Client: The target is a bacterial nicotinamide-nucleotide amidohydrolase family protein: MTEISVLNCCALLAEKKLKIAFTESATAGALSVAFALTPYSGDIVLGSIVCYDADEKMNILNVPQELIDKHTPESSEVTRCMAVNAKKMFNKADILVAVTGLTKSGGSETEDKPVGTMYIDFIFPKYHLQIKEVFLGNSNQIVHQTIKKTADIITAHLTKTDEN

The starting minibinder is: DDELRTISVDLTEFEADDDLESDVLIAAVIALALGIDDDEEIFEYAYLAIVRFAIENGDDEEEEEYREVLEENRETILRQAKEALQ

This is the structural model for those sequences.
């Protein structure tokens, strides 16, 4: 089922003739699929690079090993690096979104970074925005809330008319 | 480019876990990032997040109640957004 937040976000992107691209770890492609399944996707979606395993952040997106070692694969710092490097590959994107996080146990979770912690990084034309948030629920619910939050943030960015 | 501002919002550091407050805070932060510097305009930008939230949750008739709650918290929202831009 198409999420209403995503549908509204995509309608605004299409109206403004903006292109969006993604790079995803924990969401494993679900974020870009949510946008791709809207009627607007052919006008706005460029693509996504999925780096699910930490090694693939290095192998595909050239995230430095030392950054991952220092901050963990799920962190604001690694997510920012993924966003910057993916934007170089999707250089026609007006907006680039990168996501890492913890949707299930058995990873790098700690008391200060519990299961549900998601890092969402946005490259907008005039600024970068990083969000860290803990979502409650199972893996599916965490991913769904991440998608909704992403769409809502982009919508907020686009809410003003041509002055944005 | 090397002049682009980077804004980081750690929602785990705020005491309020209400989705409405976080959406409003983020919208106010975005307004500041876009160069809007008038407090009234910043708050109106943040208010649009409330309208969207009410519509998406099927609470169209309750929109005015959400607006009243936000007006009661106006100074806190503006202060927190400006602090996040630090």
């Amino acid at each position: 089922m198409t999420e209403i937040s995503v549908l509204n976000c995509c309608a605004l992107l299409a109206e403004k003739k903006l292109k969006i691209a993604f790079t995803e770890s924990a969401t494993a492609g679900a974020l870009s699929v949510a946008f791709a399944l809207t009627p607007y996707s052919g006008d706005i979606v460029l693509g996504s690079i999925v780096c699910y395993d930490a090694d693939e952040k290095m192998n595909i997106l050239n995230v430095p090993q030392e950054l991952i070692d220092k901050h963990t694969p799920e962190s604001s710092e690694v997510t920012r690096c993924m966003a910057v490097n993916a934007k170089k590959m999707f250089n026609k994107a007006d907006i680039l979104v990168a996501v890492t996080g913890l949707t299930k146990s058995g990873g790098s979770e700690t008391e200060d970074k519990p299961v549900g912690t998601m890092y969402i990084d946005f490259i907008f034309p005039k600024y970068h925005l990083q969000i860290k948030e803990v979502f409650l629920g199972n893996s599916n619910q965490i991913v769904h809330q991440t998608i909704k939050k992403t769409a809502d943030i982009i919508t907020a960015h686009l809410t003003k008319t041509d002055e944005n | 480019d090397d002049e682009l501002r980077t804004i980081s919002v750690d929602l785990t550091e705020f005491e309020a876990d209400d989705d409405l407050e976080s959406d409003v805070l983020i919208a106010a932060v975005i307004a500041l990032a876009l160069g809007i510097d008038d407090d009234e305009e910043i708050f109106e930008y943040a208010y649009l997040a409330i309208v969207r939230f009410a519509i998406e949750n099927g609470d169209d008739e309750e929109e005015e109640e959400y607006r009243e709650v936000l007006e009661e918290n106006r100074e806190t929202i503006l202060r927190q957004a400006k602090e996040a831009l630090q």

Consultant: All the structures and binding changes here are computed predictions, not observations.

Client: What happens with the binder mutations E41D and R52E?

Consultant: Both sit in helix 2, where E41 has no steady contact and R52 rests against target T155. Predicted affinity is lower. D41 stays out of contact, and E52 only grazes target T159. Losing the arginine's packing may contribute.

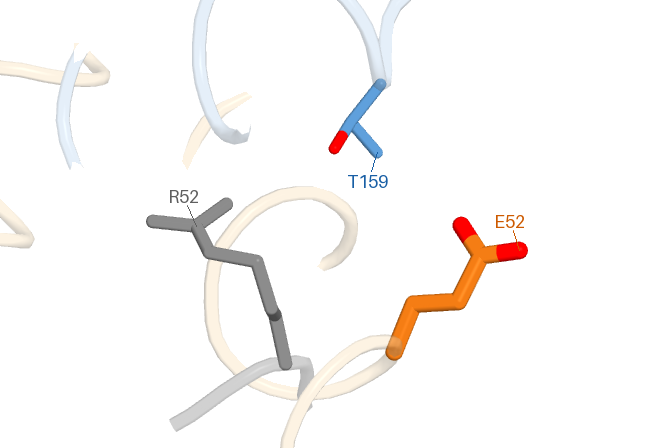
R52E near target T159, with the old binder overlaid on the new pose, the old side chain gray, the new one orange and target residues blue. Here and below, any dashes link polar atoms that lie close in one sampled model; the text counts only contacts that most of the models share.

Client: What about T6S with Y45T?

Consultant: T6, on the binder's strand, hydrogen-bonds to target R80 and packs against it and H128. Y45, in helix 2, hydrogen-bonds to the target backbone at A156 and H157. This mutant has lower predicted affinity. S6 keeps the hydrogen bond without the packing, while T45 touches target K160 but seems too short for those backbone bonds.

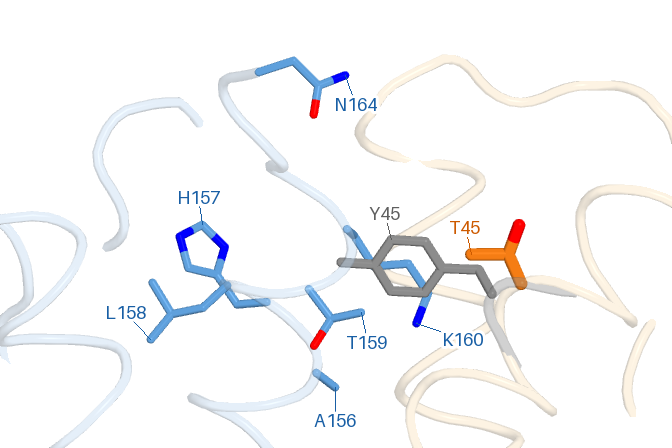
Y45T with target A156, H157 and K160.

Client: And L11Y with E41Y?

Consultant: L11, just past the strand, packs against target I131 and E133 and bonds backbone to backbone with K132; E41 has no regular partner. Predicted affinity is much lower, and no reliable bound structure emerges. Tyrosine may be too bulky for the leucine's place, though E41Y could also matter.

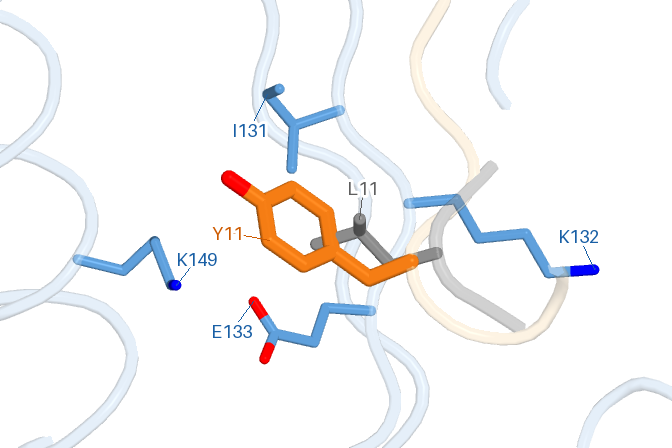
L11Y with target I131, K132 and E133.

Client: How do I7N and D10Y fare?

Consultant: Both are strand positions. I7 packs against target L129 and pairs its backbone with H128 and Q130, while D10 forms a salt bridge with target K132. The predicted affinity is far lower, with the binder's placement uncertain. Giving up both a hydrophobic contact and a charge pair plausibly unsettles the strand pairing.

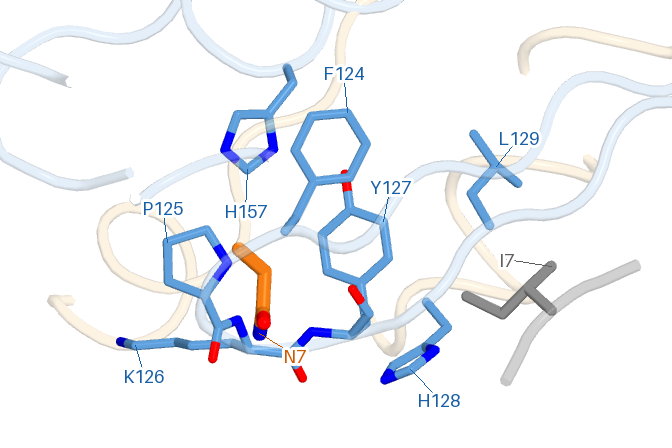
I7N overlaid on the earlier design's pose, with target Y127, H128 and L129.

Client: Suppose we combine L34F and E41D?

Consultant: L34, in helix 1, leans on target Y127, and E41 has no steady contact. Predicted affinity comes out lower. F34 keeps Y127 and adds target K160, but binder A33 loses Y127 and binder Y45 trades its bond to H157 for one to K160. The larger ring may displace its neighbors.

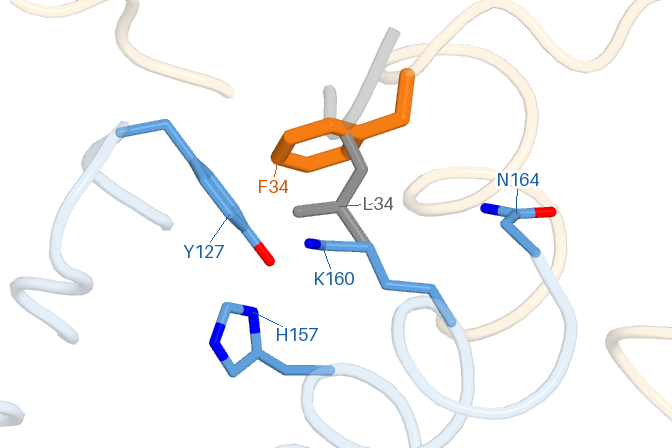
L34F with target Y127, H157 and K160.

Client: What do T12S and D23Y do?

Consultant: T12, in a loop, touches target K132, E133 and V134. D23, in helix 1, forms a salt bridge with target K149 but lies near the like-charged D152. Predicted affinity is about the same, so neither is kept. S12 retains only V134, and Y23 packs against target D152 and A156. New packing and less repulsion may offset the lost contacts.

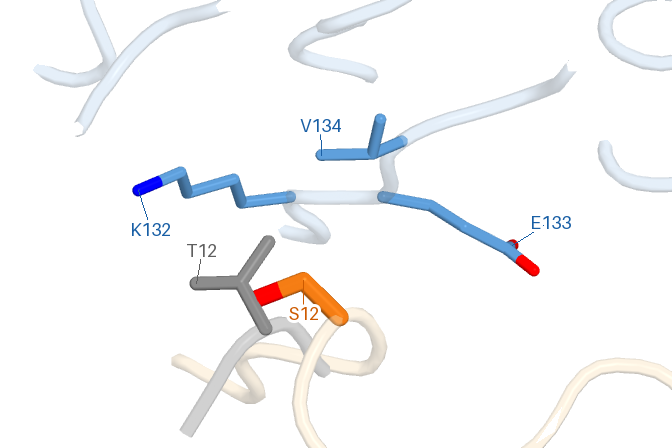
T12S with target K132, E133 and V134.

Client: How about T6D and S8D?

Consultant: T6 contacts target R80 and H128, and its strand neighbor S8 hydrogen-bonds to target Q130. Predicted affinity is higher, making this the best design so far. D6 forms a salt bridge with R80 and still touches H128, while D8 brushes R80 and Q130. Negative charge beside the arginine probably helps, though the two mutations' shares are unknown.

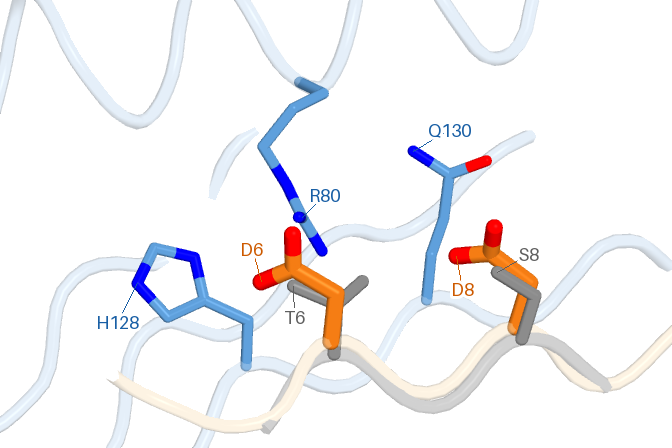
T6D and S8D with target R80, H128 and Q130.

Client: Building on that, what about L4F and Y45H?

Consultant: L4, just before the strand, lies against target K126, Y127 and H128. Y45 bonds to the target backbone at A156 and H157 and packs against T159 and K160. The pair gives lower predicted affinity. F4 adds target P125; H45 keeps the A156 bond and touches target T161 but loses the tyrosine's other contacts. Either mutation could be responsible.

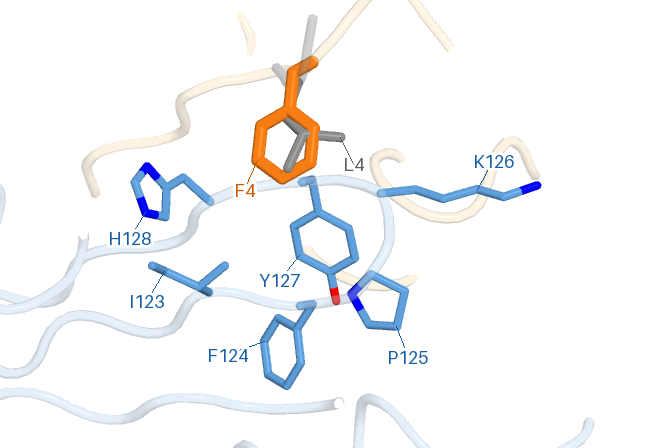
L4F with target P125, K126, Y127 and H128.

Client: And Y45H with F53D?

Consultant: Y45 starts with those same contacts, and F53, also in helix 2, has no steady ones. Here predicted affinity is higher, and both mutations join T6D and S8D in the best design so far. H45 bonds to the backbone of target A156 and packs against A156, T159 and T161. D53 hydrogen-bonds to target N8, which may outweigh sitting near the target's negative D152. Since Y45H also appears in a losing mutant, its own value is unclear.

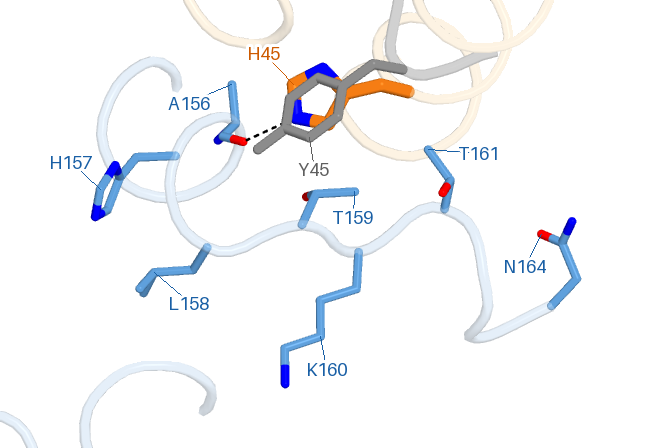
Y45H with target A156, T159 and T161.

Client: What comes of D37E and R52Y?

Consultant: In the current design, neither D37, in a loop, nor R52 steadily touches the target. Predicted affinity is much lower. E37 remains free, while Y52 packs against target N8, L12 and T155. Binder H45 and A49 lose packing around target T159, so the ring may shift helix 2.

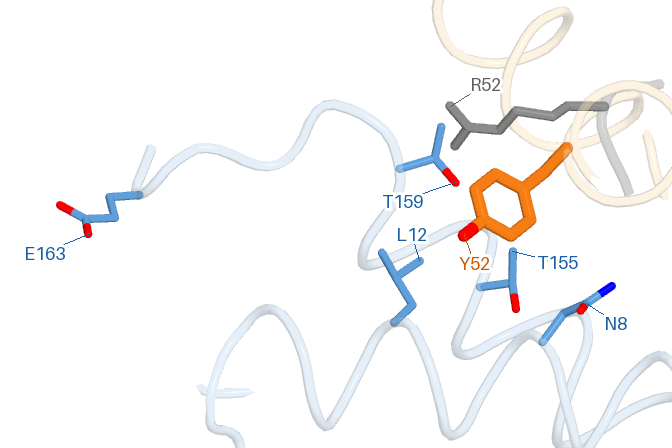
R52Y with target N8, L12 and T155.

Client: How does L4F do alongside D19Q?

Consultant: L4 now touches target K126 and H128; D19, in helix 1, has no lasting contact. The model predicts lower affinity. F4 picks up target Y127 as binder I7 loses it, hinting at competition, and Q19 only skims target E133 and K149.

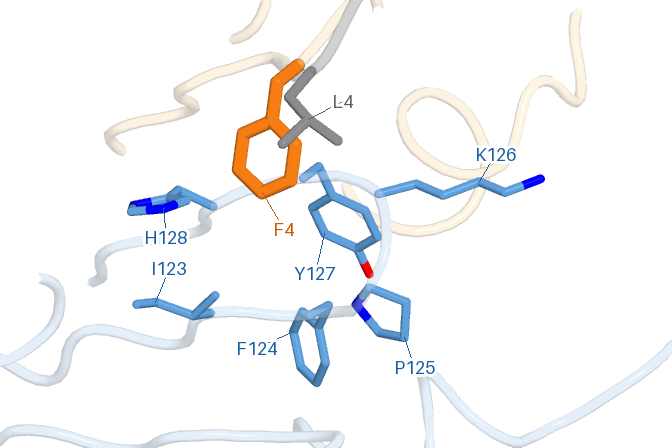
L4F with target K126, Y127 and H128.

Client: And L4F with L48K?

Consultant: L4 lies against target K126 and H128, and L48, in helix 2, against target T161 and N164. Predicted affinity ends up far lower. F4 reaches target P125 and Y127, with binder I7 again losing Y127. K48 swaps the leucine's packing for a salt bridge with target D162, perhaps a poor trade near a flexible chain end.

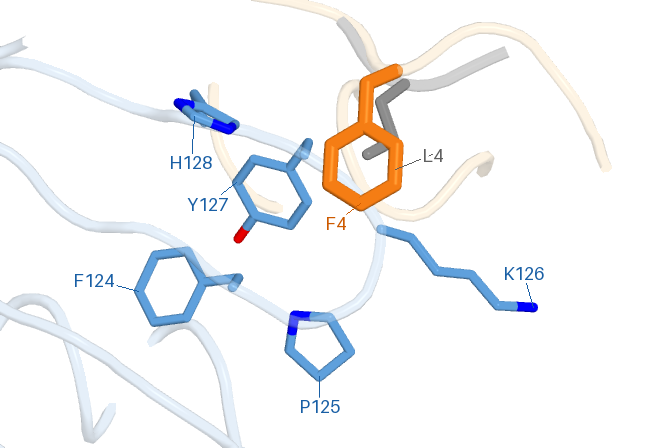
L4F with target P125, K126, Y127 and H128.

Client: What if L4F comes with I55V?

Consultant: L4 has the same partners, and I55, in helix 2, has none that persist. This mutant's predicted affinity is much lower. F4 gains target Y127 as binder I7 loses it, binder H45 loses packing on target A156 and T159, and V55 stays out of contact. The contacts don't readily explain so large a drop.

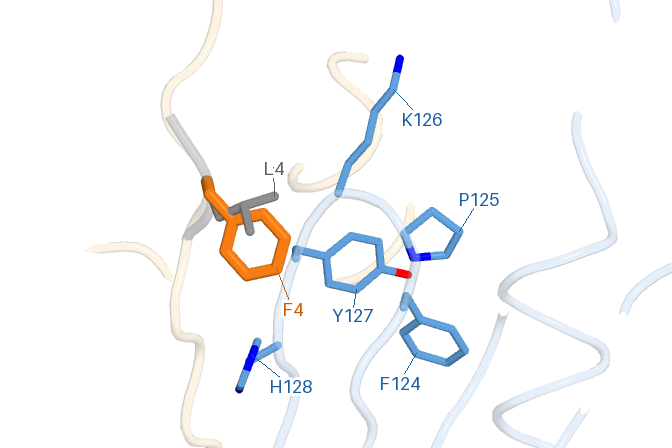
L4F with target K126, Y127 and H128.

Client: And L4F together with R52Y?

Consultant: L4 touches target K126 and H128, while R52 has no steady partner. Far lower affinity is predicted. F4 adds target Y127, and Y52 meets target N8, L12, T155 and T159, yet binder I7 and H45 lose packing. Both rings may disturb existing contacts, though neither is tested alone.

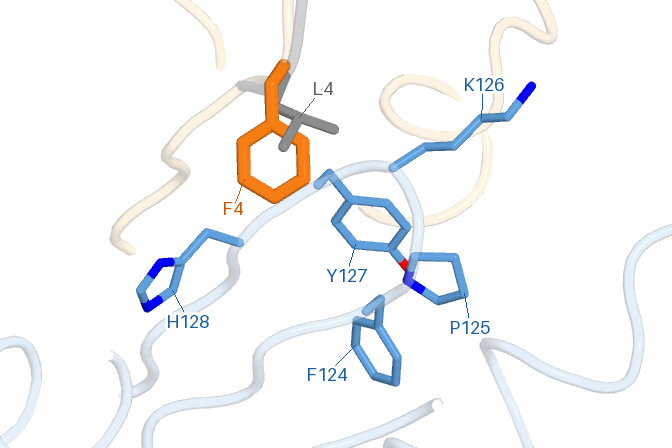
L4F beside target K126, Y127 and H128.

Client: What about I7F and A33F?

Consultant: I7 packs against target Y127 and L129 amid the strand pairing, and A33, in helix 1, also touches Y127. Predicted affinity is much lower, without a dependable bound arrangement. Two large rings may overcrowd this patch. Together with I7N, this suggests position 7 needs both the right size and hydrophobicity.

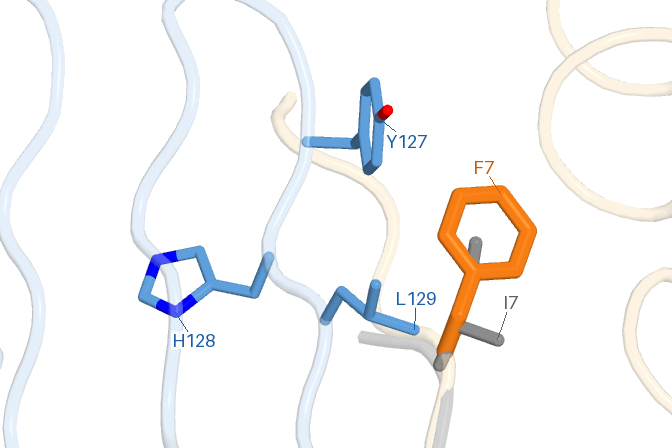
I7F with target Y127, H128 and L129.

Client: And D38E with E56L?

Consultant: Neither D38, in a loop, nor E56, in helix 2, keeps a contact with the target. Predicted affinity is lower. E38 remains unengaged and L56 just grazes target N8, so the contacts offer no clear explanation.

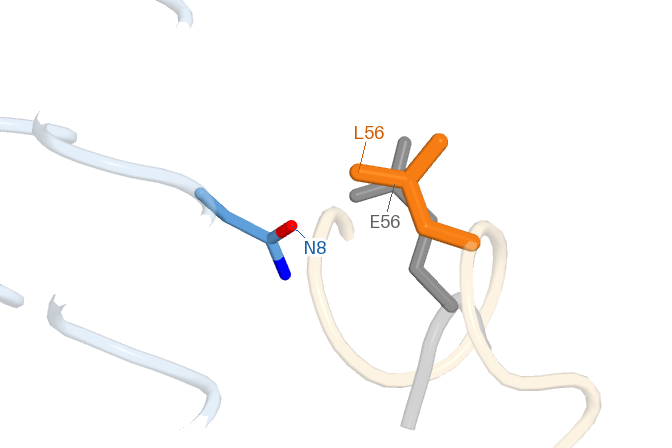
E56L with target N8.

Client: Which design is best overall?

Consultant: The one carrying T6D, S8D, Y45H and F53D. Its predicted affinity is much higher than the starting design's, and its interface is modelled with confidence: DDELRDIDVDLTEFEADDDLESDVLIAAVIALALGIDDDEEIFEHAYLAIVRDAIENGDDEEEEEYREVLEENRETILRQAKEALQ

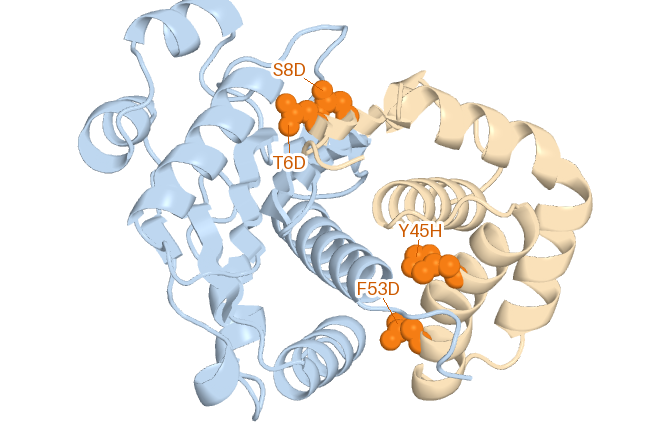
The final complex, with the target pale blue, the binder pale orange and side chains that differ from the start as orange spheres.

Client: So what does this target want from a binder?

Consultant: The predictions favor a strand that pairs, through binder residues 5, 7, 9 and 11, with the target backbone at H128, Q130 and K132. Aliphatic side chains at binder I7, V9 and L11, supported by I26 and I30 in helix 1, cover target L129, I131 and I153, with a small A33 against target Y127.

Around that core, they favor acids facing the target's positive charges. In the final model, binder D6 and D8 both pair with R80, D10 with K132 and D23 with K149, although the last seems replaceable. On helix 2, they favor H45 bonding to the backbone of target A156, hydrophobic L48 against target T161, and D53 hydrogen-bonding to target N8.

They disfavor mutants with aromatic rings at binder positions 4, 7, 11, 33, 34 or 52, a polar residue at 7, or lysine at 48. Because mutations come in pairs, these warnings are tentative for any one position, but extra contacts from a bigger side chain often come at the expense of a neighbor's.